Q: The target is a bacterial DUF2769 domain-containing protein, with this sequence: MNQTTDVKVPFTRPNAKKCICWKCPVQADSECIEKNAEKMGEVMTTNFFEPDIIPGLYCSSGVAFCKDIDTSRPCICPECPVFIEYGLEKCHPTHHYCKNGRAICPF

The starting minibinder is: QRPAYSRAQRRLIRTAEHILYFVFQELRDALAARGLSGSPSAIPREERERIARRIVRELLPDLSEEEFEELFREVRRLLERILAQ

Backbone model:
Amino acid sequence: MNQTTDVKVPFTRPNAKKCICWKCPVQADSECIEKNAEKMGEVMTTNFFEPDIIPGLYCSSGVAFCKDIDTSRPCICPECPVFIEYGLEKCHPTHHYCKNGRAICPF
Amino acid sequence: QRPAYSRAQRRLIRTAEHILYFVFQELRDALAARGLSGSPSAIPREERERIARRIVRELLPDLSEEEFEELFREVRRLLERILAQ
Repeated sequence: MNQTTDVKVPFTRPNAKKCICWKCPVQADSECIEKNAEKMGEVMTTNFFEPDIIPGLYCSSGVAFCKDIDTSRPCICPECPVFIEYGLEKCHPTHHYCKNGRAICPF
Repeated sequence: QRPAYSRAQRRLIRTAEHILYFVFQELRDALAARGLSGSPSAIPREERERIARRIVRELLPDLSEEEFEELFREVRRLLERILAQ
């Protein structure tokens, strides 16, 4: 029943708002993420919405664009409303989507 | 006076900017619902502040009242500055 091209978590504004990665310790000291936050500020009065400015939803968009994140720190995705809503505990990976890539669900 | 922001100050600013990104999205929705276009300043100030307060609560539900008021003041300050441009 699943199509191989379907993304389990859609990359949408409601999901980006619910996402808690922006508060994640993994991203806390990244200069790259800080520059993305500045871009969010630059485009906040527009309709711009792209993965490279959103510091989150990696369970949808895949491996983080920013490579200076610290993946040795605890991941908070299991507590995330998006993780819970989409049942990602049944998918792979179940944490650190920012390093490991988007959620792939067998069903 | 200060050559660099403290870690706490940087986090506050980053948090306020993240909140404002979604505040502006909701302000645009409010304009559209009224059949309006143009600046969010057309939305009355008390409604803009109601929206900002709600988004702070939604994104950071565990803040103490003191923490909430500190963050909301920064969000309001930035919002007013951007709208005055």

All structures and outcomes here come from computational prediction rather than measurement, so real binding may differ.

The first candidate makes two binder mutations, E17R and L60Y. E17, in helix 1, only grazes target A37 and M44, while L60, in a loop, rests on target W22. What happens?

A: Predicted binding is essentially unchanged, so the starting design remains the parent, the design that new mutations build on and are compared with. R17 lies against target E34 and A37, and Y60 stays on W22. The binder shifts, gaining contact with target N36 and P55 but losing some with M44, so gains and losses may cancel.

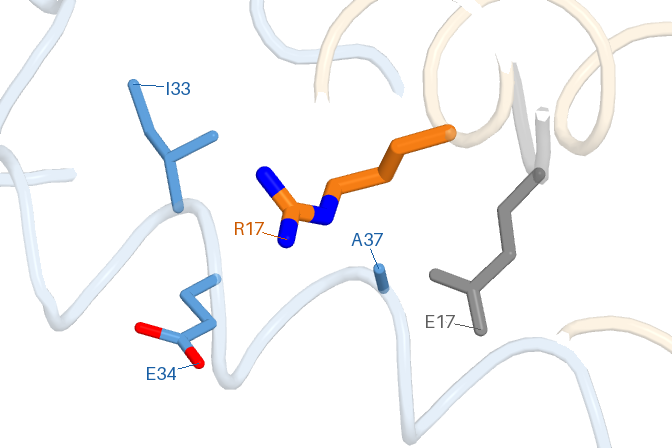
E17R is shown near target I33, E34 and A37, with the old side chain gray, the new one orange and target residues blue. The close-ups each come from a single predicted structure, whose polar contacts are dashed; some don't hold up in repeat predictions, and the text doesn't count them.

Q: What about E17L with Y21F? Binder Y21, also in helix 1, sits against target M40, M44, I53 and I54 and hydrogen-bonds to the backbone of F48.

A: Predicted binding is stronger, and this becomes the parent. L17 settles on target A37, while F21 gives up the hydrogen bond and nestles among target M40, M44, F49 and I54. Removing a charge and a hydroxyl probably suits this greasy surface, though either mutation could account for the gain.

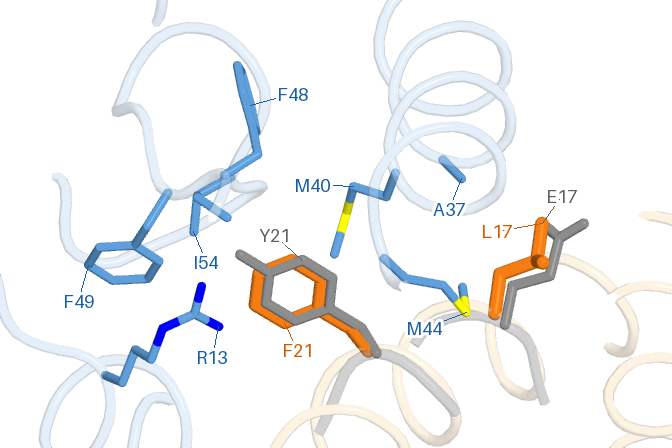
Y21F and E17L are shown with target A37, M40, M44, F48, F49 and I54.

Q: Next come R2I and L59M. Binder R2 is in a loop with no lasting target contact, and L59, in helix 2, leans on target K17.

A: This pair improves predicted binding and is carried forward. I2 makes no lasting contact either. M59 touches target K17 and W22, and its backbone hydrogen-bonds to K23. Flexible methionine may fit this spot more easily, but leucine made the same contacts in the starting design, so the explanation is uncertain.

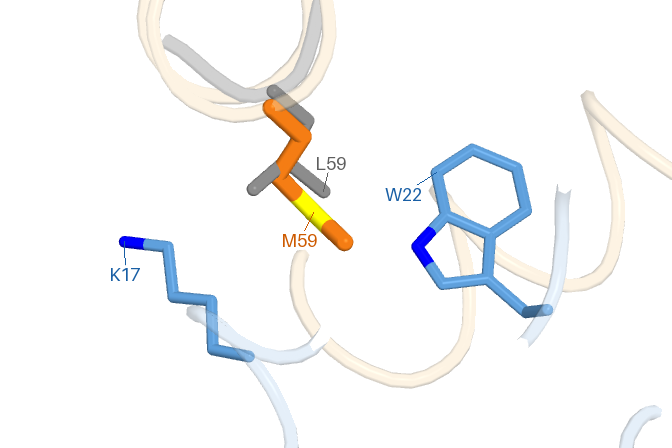
L59M is shown beside target K17 and W22.

Q: Binder E26, in helix 1, forms a salt bridge with target K17, and I82, in helix 3, brushes target M44 and T45. How do E26D and I82R fare?

A: Predicted binding is reduced, and the parent stays. R82 hydrogen-bonds to the backbone of target G41 and E42 and touches E42 and M44, but D26 hardly reaches K17. Aspartate keeps the charge on a shorter side chain, and the lost salt bridge may outweigh what arginine adds.

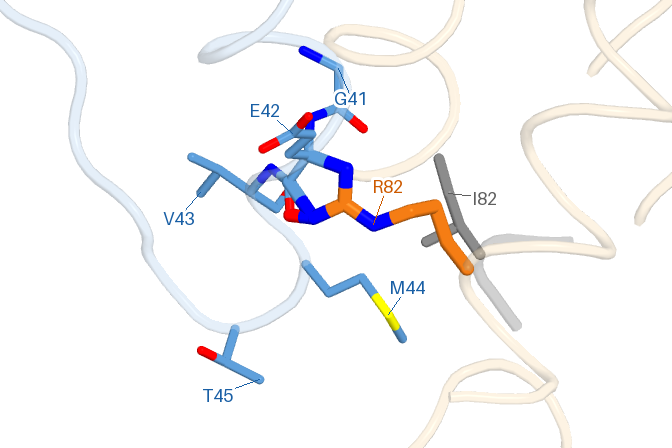
I82R is shown with target G41, E42, V43, M44 and T45.

Q: And R7Y with M59W? Binder R7, in helix 1, skims target D29, while M59 contacts target K17, W22 and K23.

A: Predicted binding is much weaker. The binder has no reliable placement on the target, so new contacts cannot be read. Tryptophan may be too bulky for the space methionine fills, although R7Y could also be responsible.

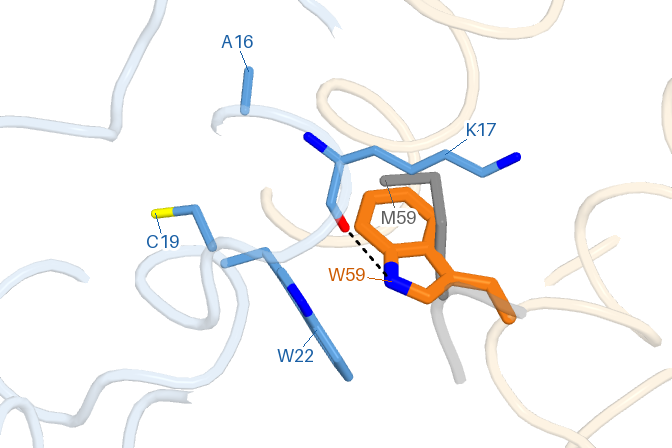
M59W is shown with target A16, K17, C19 and W22.

Q: Q25N and R28M both fall in helix 1. Binder Q25 lies against target R13 and hydrogen-bonds to it, and R28 hydrogen-bonds to target N47 and the backbone of T45. What follows?

A: A large reduction in predicted binding. N25 keeps its contacts with R13, but M28 has no stable partner. Methionine cannot donate hydrogen bonds as arginine does, which probably loosens the hold on this target loop. The shorter residue at 25 may add to the cost.

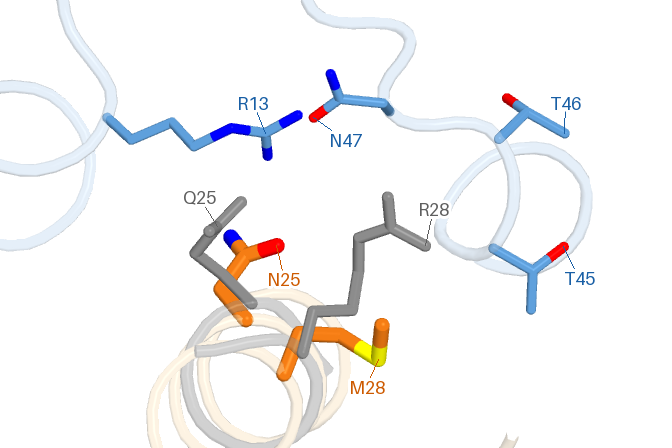
R28M and Q25N are shown with target R13, T45, T46 and N47.

Q: Binder L20, in helix 1, rests on target M44, and E58, in helix 2, makes a salt bridge with target K17. What do L20E and E58D do?

A: They make predicted binding weaker. E20 still touches M44 but puts a charge against a nonpolar side chain, and binder F21 loses target I54. D58 no longer holds K17, presumably because it is too short. Either mutation could hurt.

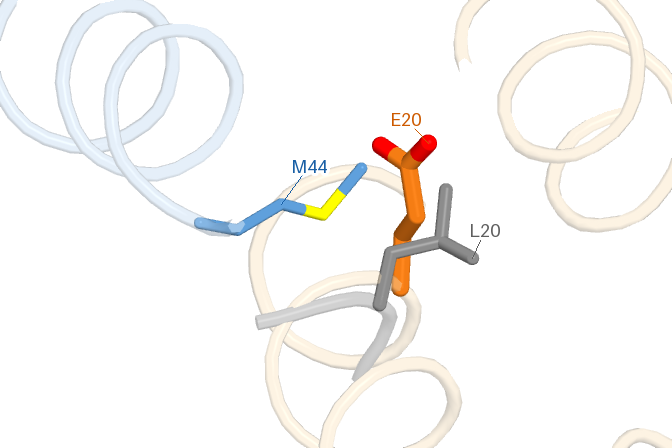
L20E is shown next to target M44.

Q: Suppose the same leucine on target M44 and glutamate on target K17 both become tyrosine, L20Y and E58Y.

A: Predicted binding is then far weaker. Y20 remains on M44, and Y58 lies against target K17 and K18, but the salt bridge is gone. Contact from a neutral ring seems a poor substitute for a complementary charge, and the larger residue at 20 may also fit less well.

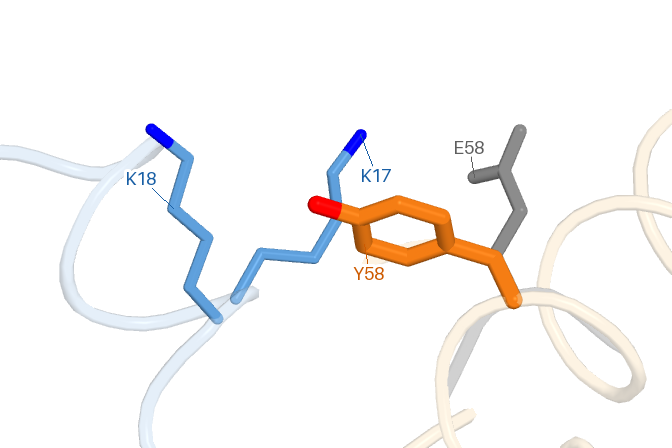
E58Y is shown with target K17 and K18.

Q: How about P3R and F24Y? Binder P3 is a loop residue with no regular target contact, and F24, in helix 1, covers target M44 and T45.

A: Predicted binding is about the same, and neither is kept. R3 finds no partner, and Y24 covers the same residues, suggesting there is room for its hydroxyl. The salt bridge to target E34 passes from binder R14 to R10.

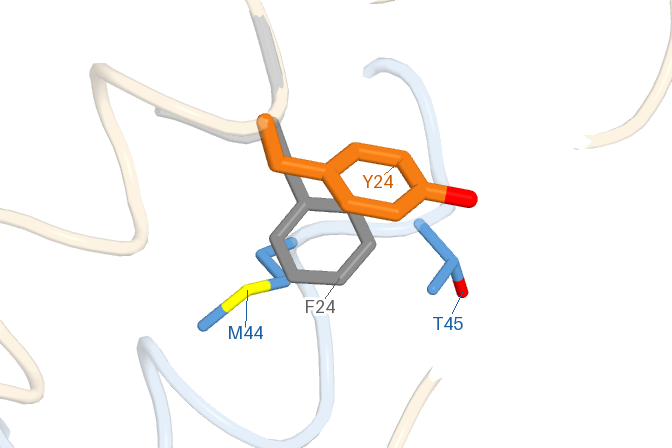
F24Y is shown against target M44 and T45.

Q: The next candidate has I19F and F22M, both in helix 1. Binder I19 has only glancing contact with target W22, and F22 presses on target A16 and K17.

A: Predicted binding is greatly reduced, with no trustworthy bound arrangement to inspect. Losing the flat ring at 22 could remove a supporting surface, or a new ring at 19 could crowd its neighbours. The prediction cannot separate these.

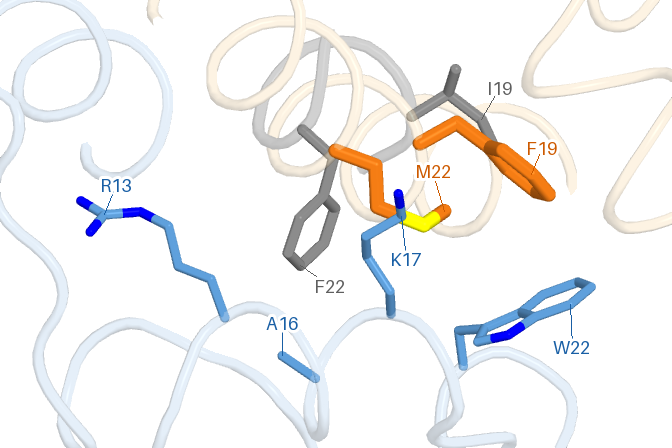
F22M and I19F are shown with target R13, A16, K17 and W22.

Q: What of R28N with E58V? In the parent, binder R28 hydrogen-bonds to target T45 and N47, and E58 pairs with target K17.

A: The result is weaker predicted binding. N28 only just reaches T45, and V58 makes no steady contact. Asparagine can form hydrogen bonds but probably lacks the length needed here, while valine has no charge to offer the lysine.

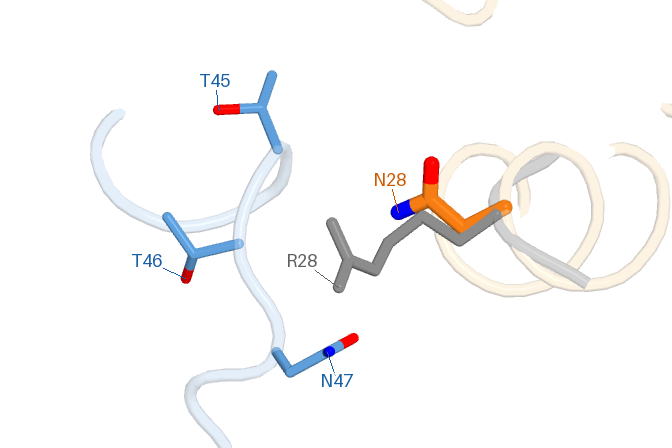
R28N is shown with target T45, T46 and N47.

Q: Binder R11, in helix 1, forms a salt bridge with target D29. What if R11H is combined with R28L, again replacing the arginine bonded to target T45 and N47?

A: Predicted binding is reduced. Neither H11 nor L28 keeps a stable contact. Histidine is shorter and mostly uncharged, and leucine's side chain cannot hydrogen-bond. Methionine, asparagine and leucine all lose the bonds at 28, which suggests that position needs both reach and hydrogen-bond donors.

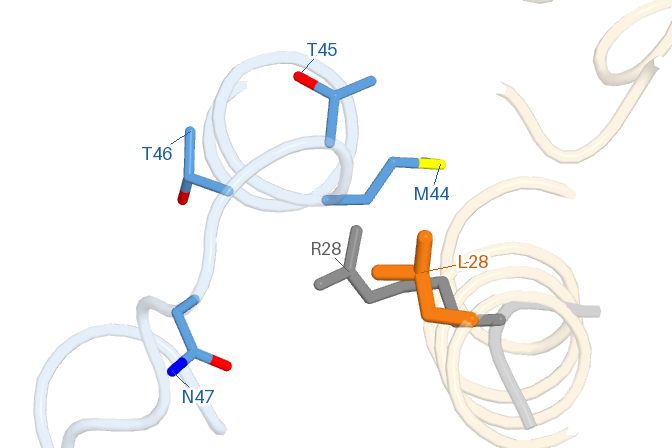
R28L is shown with target M44, T45, T46 and N47.

Q: Now P3R is paired with L60D. Binder P3 has no steady partner, and L60 lies against target W22 and K23.

A: Predicted binding is improved, making this the new parent. D60 keeps W22 and forms a salt bridge with K23, although binder M59 lets go of both. R3 again makes no lasting contact and brought no gain alongside F24Y, so the new charge pair is the likelier cause, though it is not tested alone.

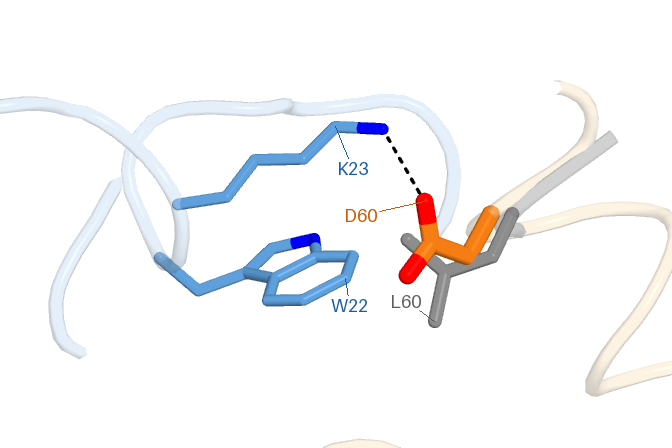
L60D is shown with target W22 and K23.

Q: From there, what do F21Q and D60E give? Binder F21 sits among target M40, M44, F49 and I54, and D60 touches target W22 and pairs with K23.

A: Weaker predicted binding, so the parent stands. E60 preserves the aspartate's contacts, but Q21 retains only M40, and binder H18 slips off target M40 and P55. A polar amide probably cannot fill this hydrophobic patch as the ring does.

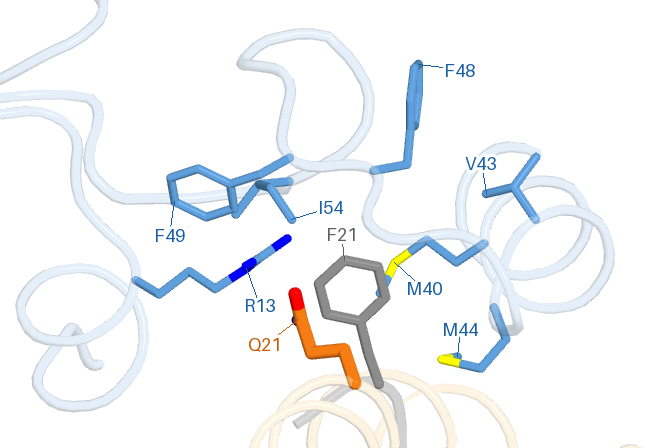
F21Q is shown with target M40, V43, M44, F48, F49 and I54.

Q: Binder R14, in helix 1, hydrogen-bonds to the backbone of target A28 and lies along I33 and A37. Binder L17 also touches A37. What happens with R14Q and L17Q?

A: Predicted binding is reduced. Both glutamines touch A37, but position 14 loses A28 and I33. Glutamine likely falls short of arginine's reach, and at 17 it is a more polar partner for alanine than leucine is.

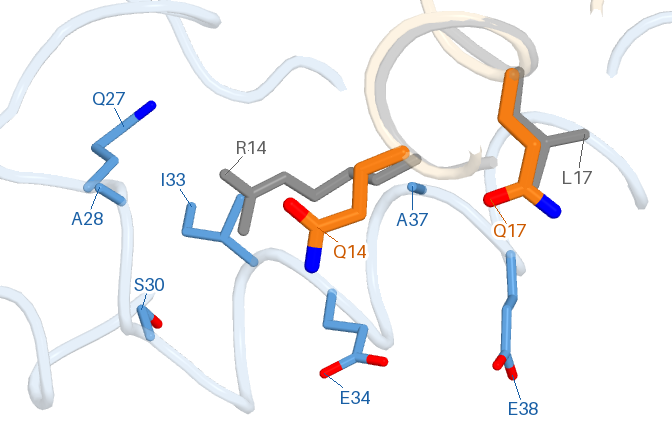
R14Q and L17Q are shown with target A28, I33, E34 and A37.

Q: What about T15A and Q25L in helix 1? Binder T15 rests against target W22, and Q25 against target R13.

A: Here predicted binding is much weaker. A15 and L25 keep those neighbours, but the binder moves. Its R14 leaves target A37, its H18 leaves target M40, and its L20 trades target M44 for M40. Binder R7 and R28 end up near target R73 and R13, respectively, where like charges may repel. The contacts do not reveal which mutation drives the shift.

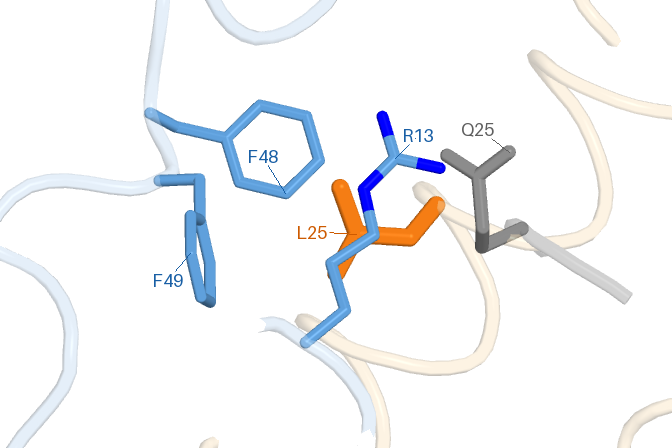
Q25L is shown with target R13, F48 and F49.

Q: And R14F with D60E? Binder R14 contacts target A28, I33 and A37, while D60 engages target W22 and K23.

A: Predicted binding is weaker. F14 lies on target I33, E34 and A37 but cannot make the hydrogen bond to A28, which glutamine also lost. E60 keeps its salt bridge with K23 but leaves W22. Either loss may matter.

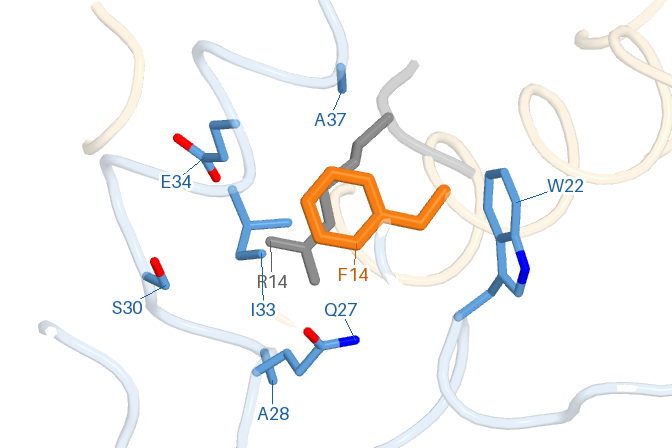
R14F is shown with target A28, I33, E34 and A37.

Q: Which design comes out best overall?

A: The one carrying R2I, P3R, E17L, Y21F, L59M and L60D. Its predicted binding is far stronger than the starting design's, and its interface is modelled with confidence. Its sequence is: QIRAYSRAQRRLIRTALHILFFVFQELRDALAARGLSGSPSAIPREERERIARRIVREMDPDLSEEEFEELFREVRRLLERILAQ

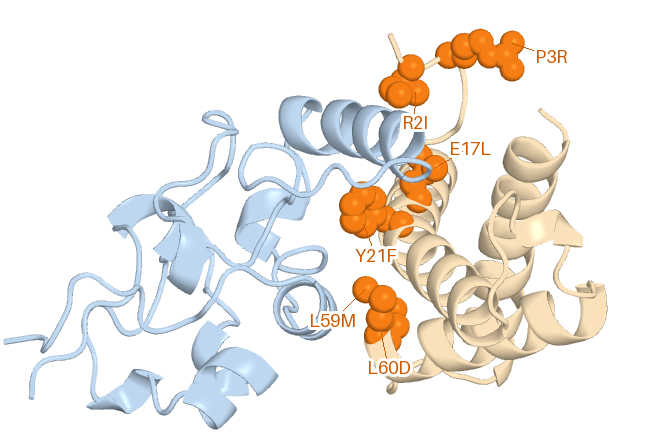
The final complex is shown with the target pale blue, the binder pale orange and the side chains that differ from the start as orange spheres.

Q: What does this target want from a binder?

A: The predictions favor a nonpolar face on helix 1, bordered by polar side chains long enough to reach their partners. Since the mutations come in pairs, each preference is an inference. Binder F21 fills the patch of target M40, M44, F49 and I54, supported by L17 on target A37 and by L20 and F24 on target M44. Binder F22 covers target A16 and K17, while T15 and H18 lie against target W22.

Around that face, the predictions favor arginines at binder 11, 14 and 28, reaching target D29, the A28 backbone and the loop around N47, respectively, and glutamine at 25 beside target R13. The target's lysines are best met by acids, with glutamate at 26 and 58 for K17 and aspartate at 60 for K23. Methionine suits position 59.

The predictions disfavor shortening those arginines or glutamates, replacing them with nonpolar residues, putting a charge at 20 or an amide at 17 or 21, and possibly adding bulky rings at 19 or 59.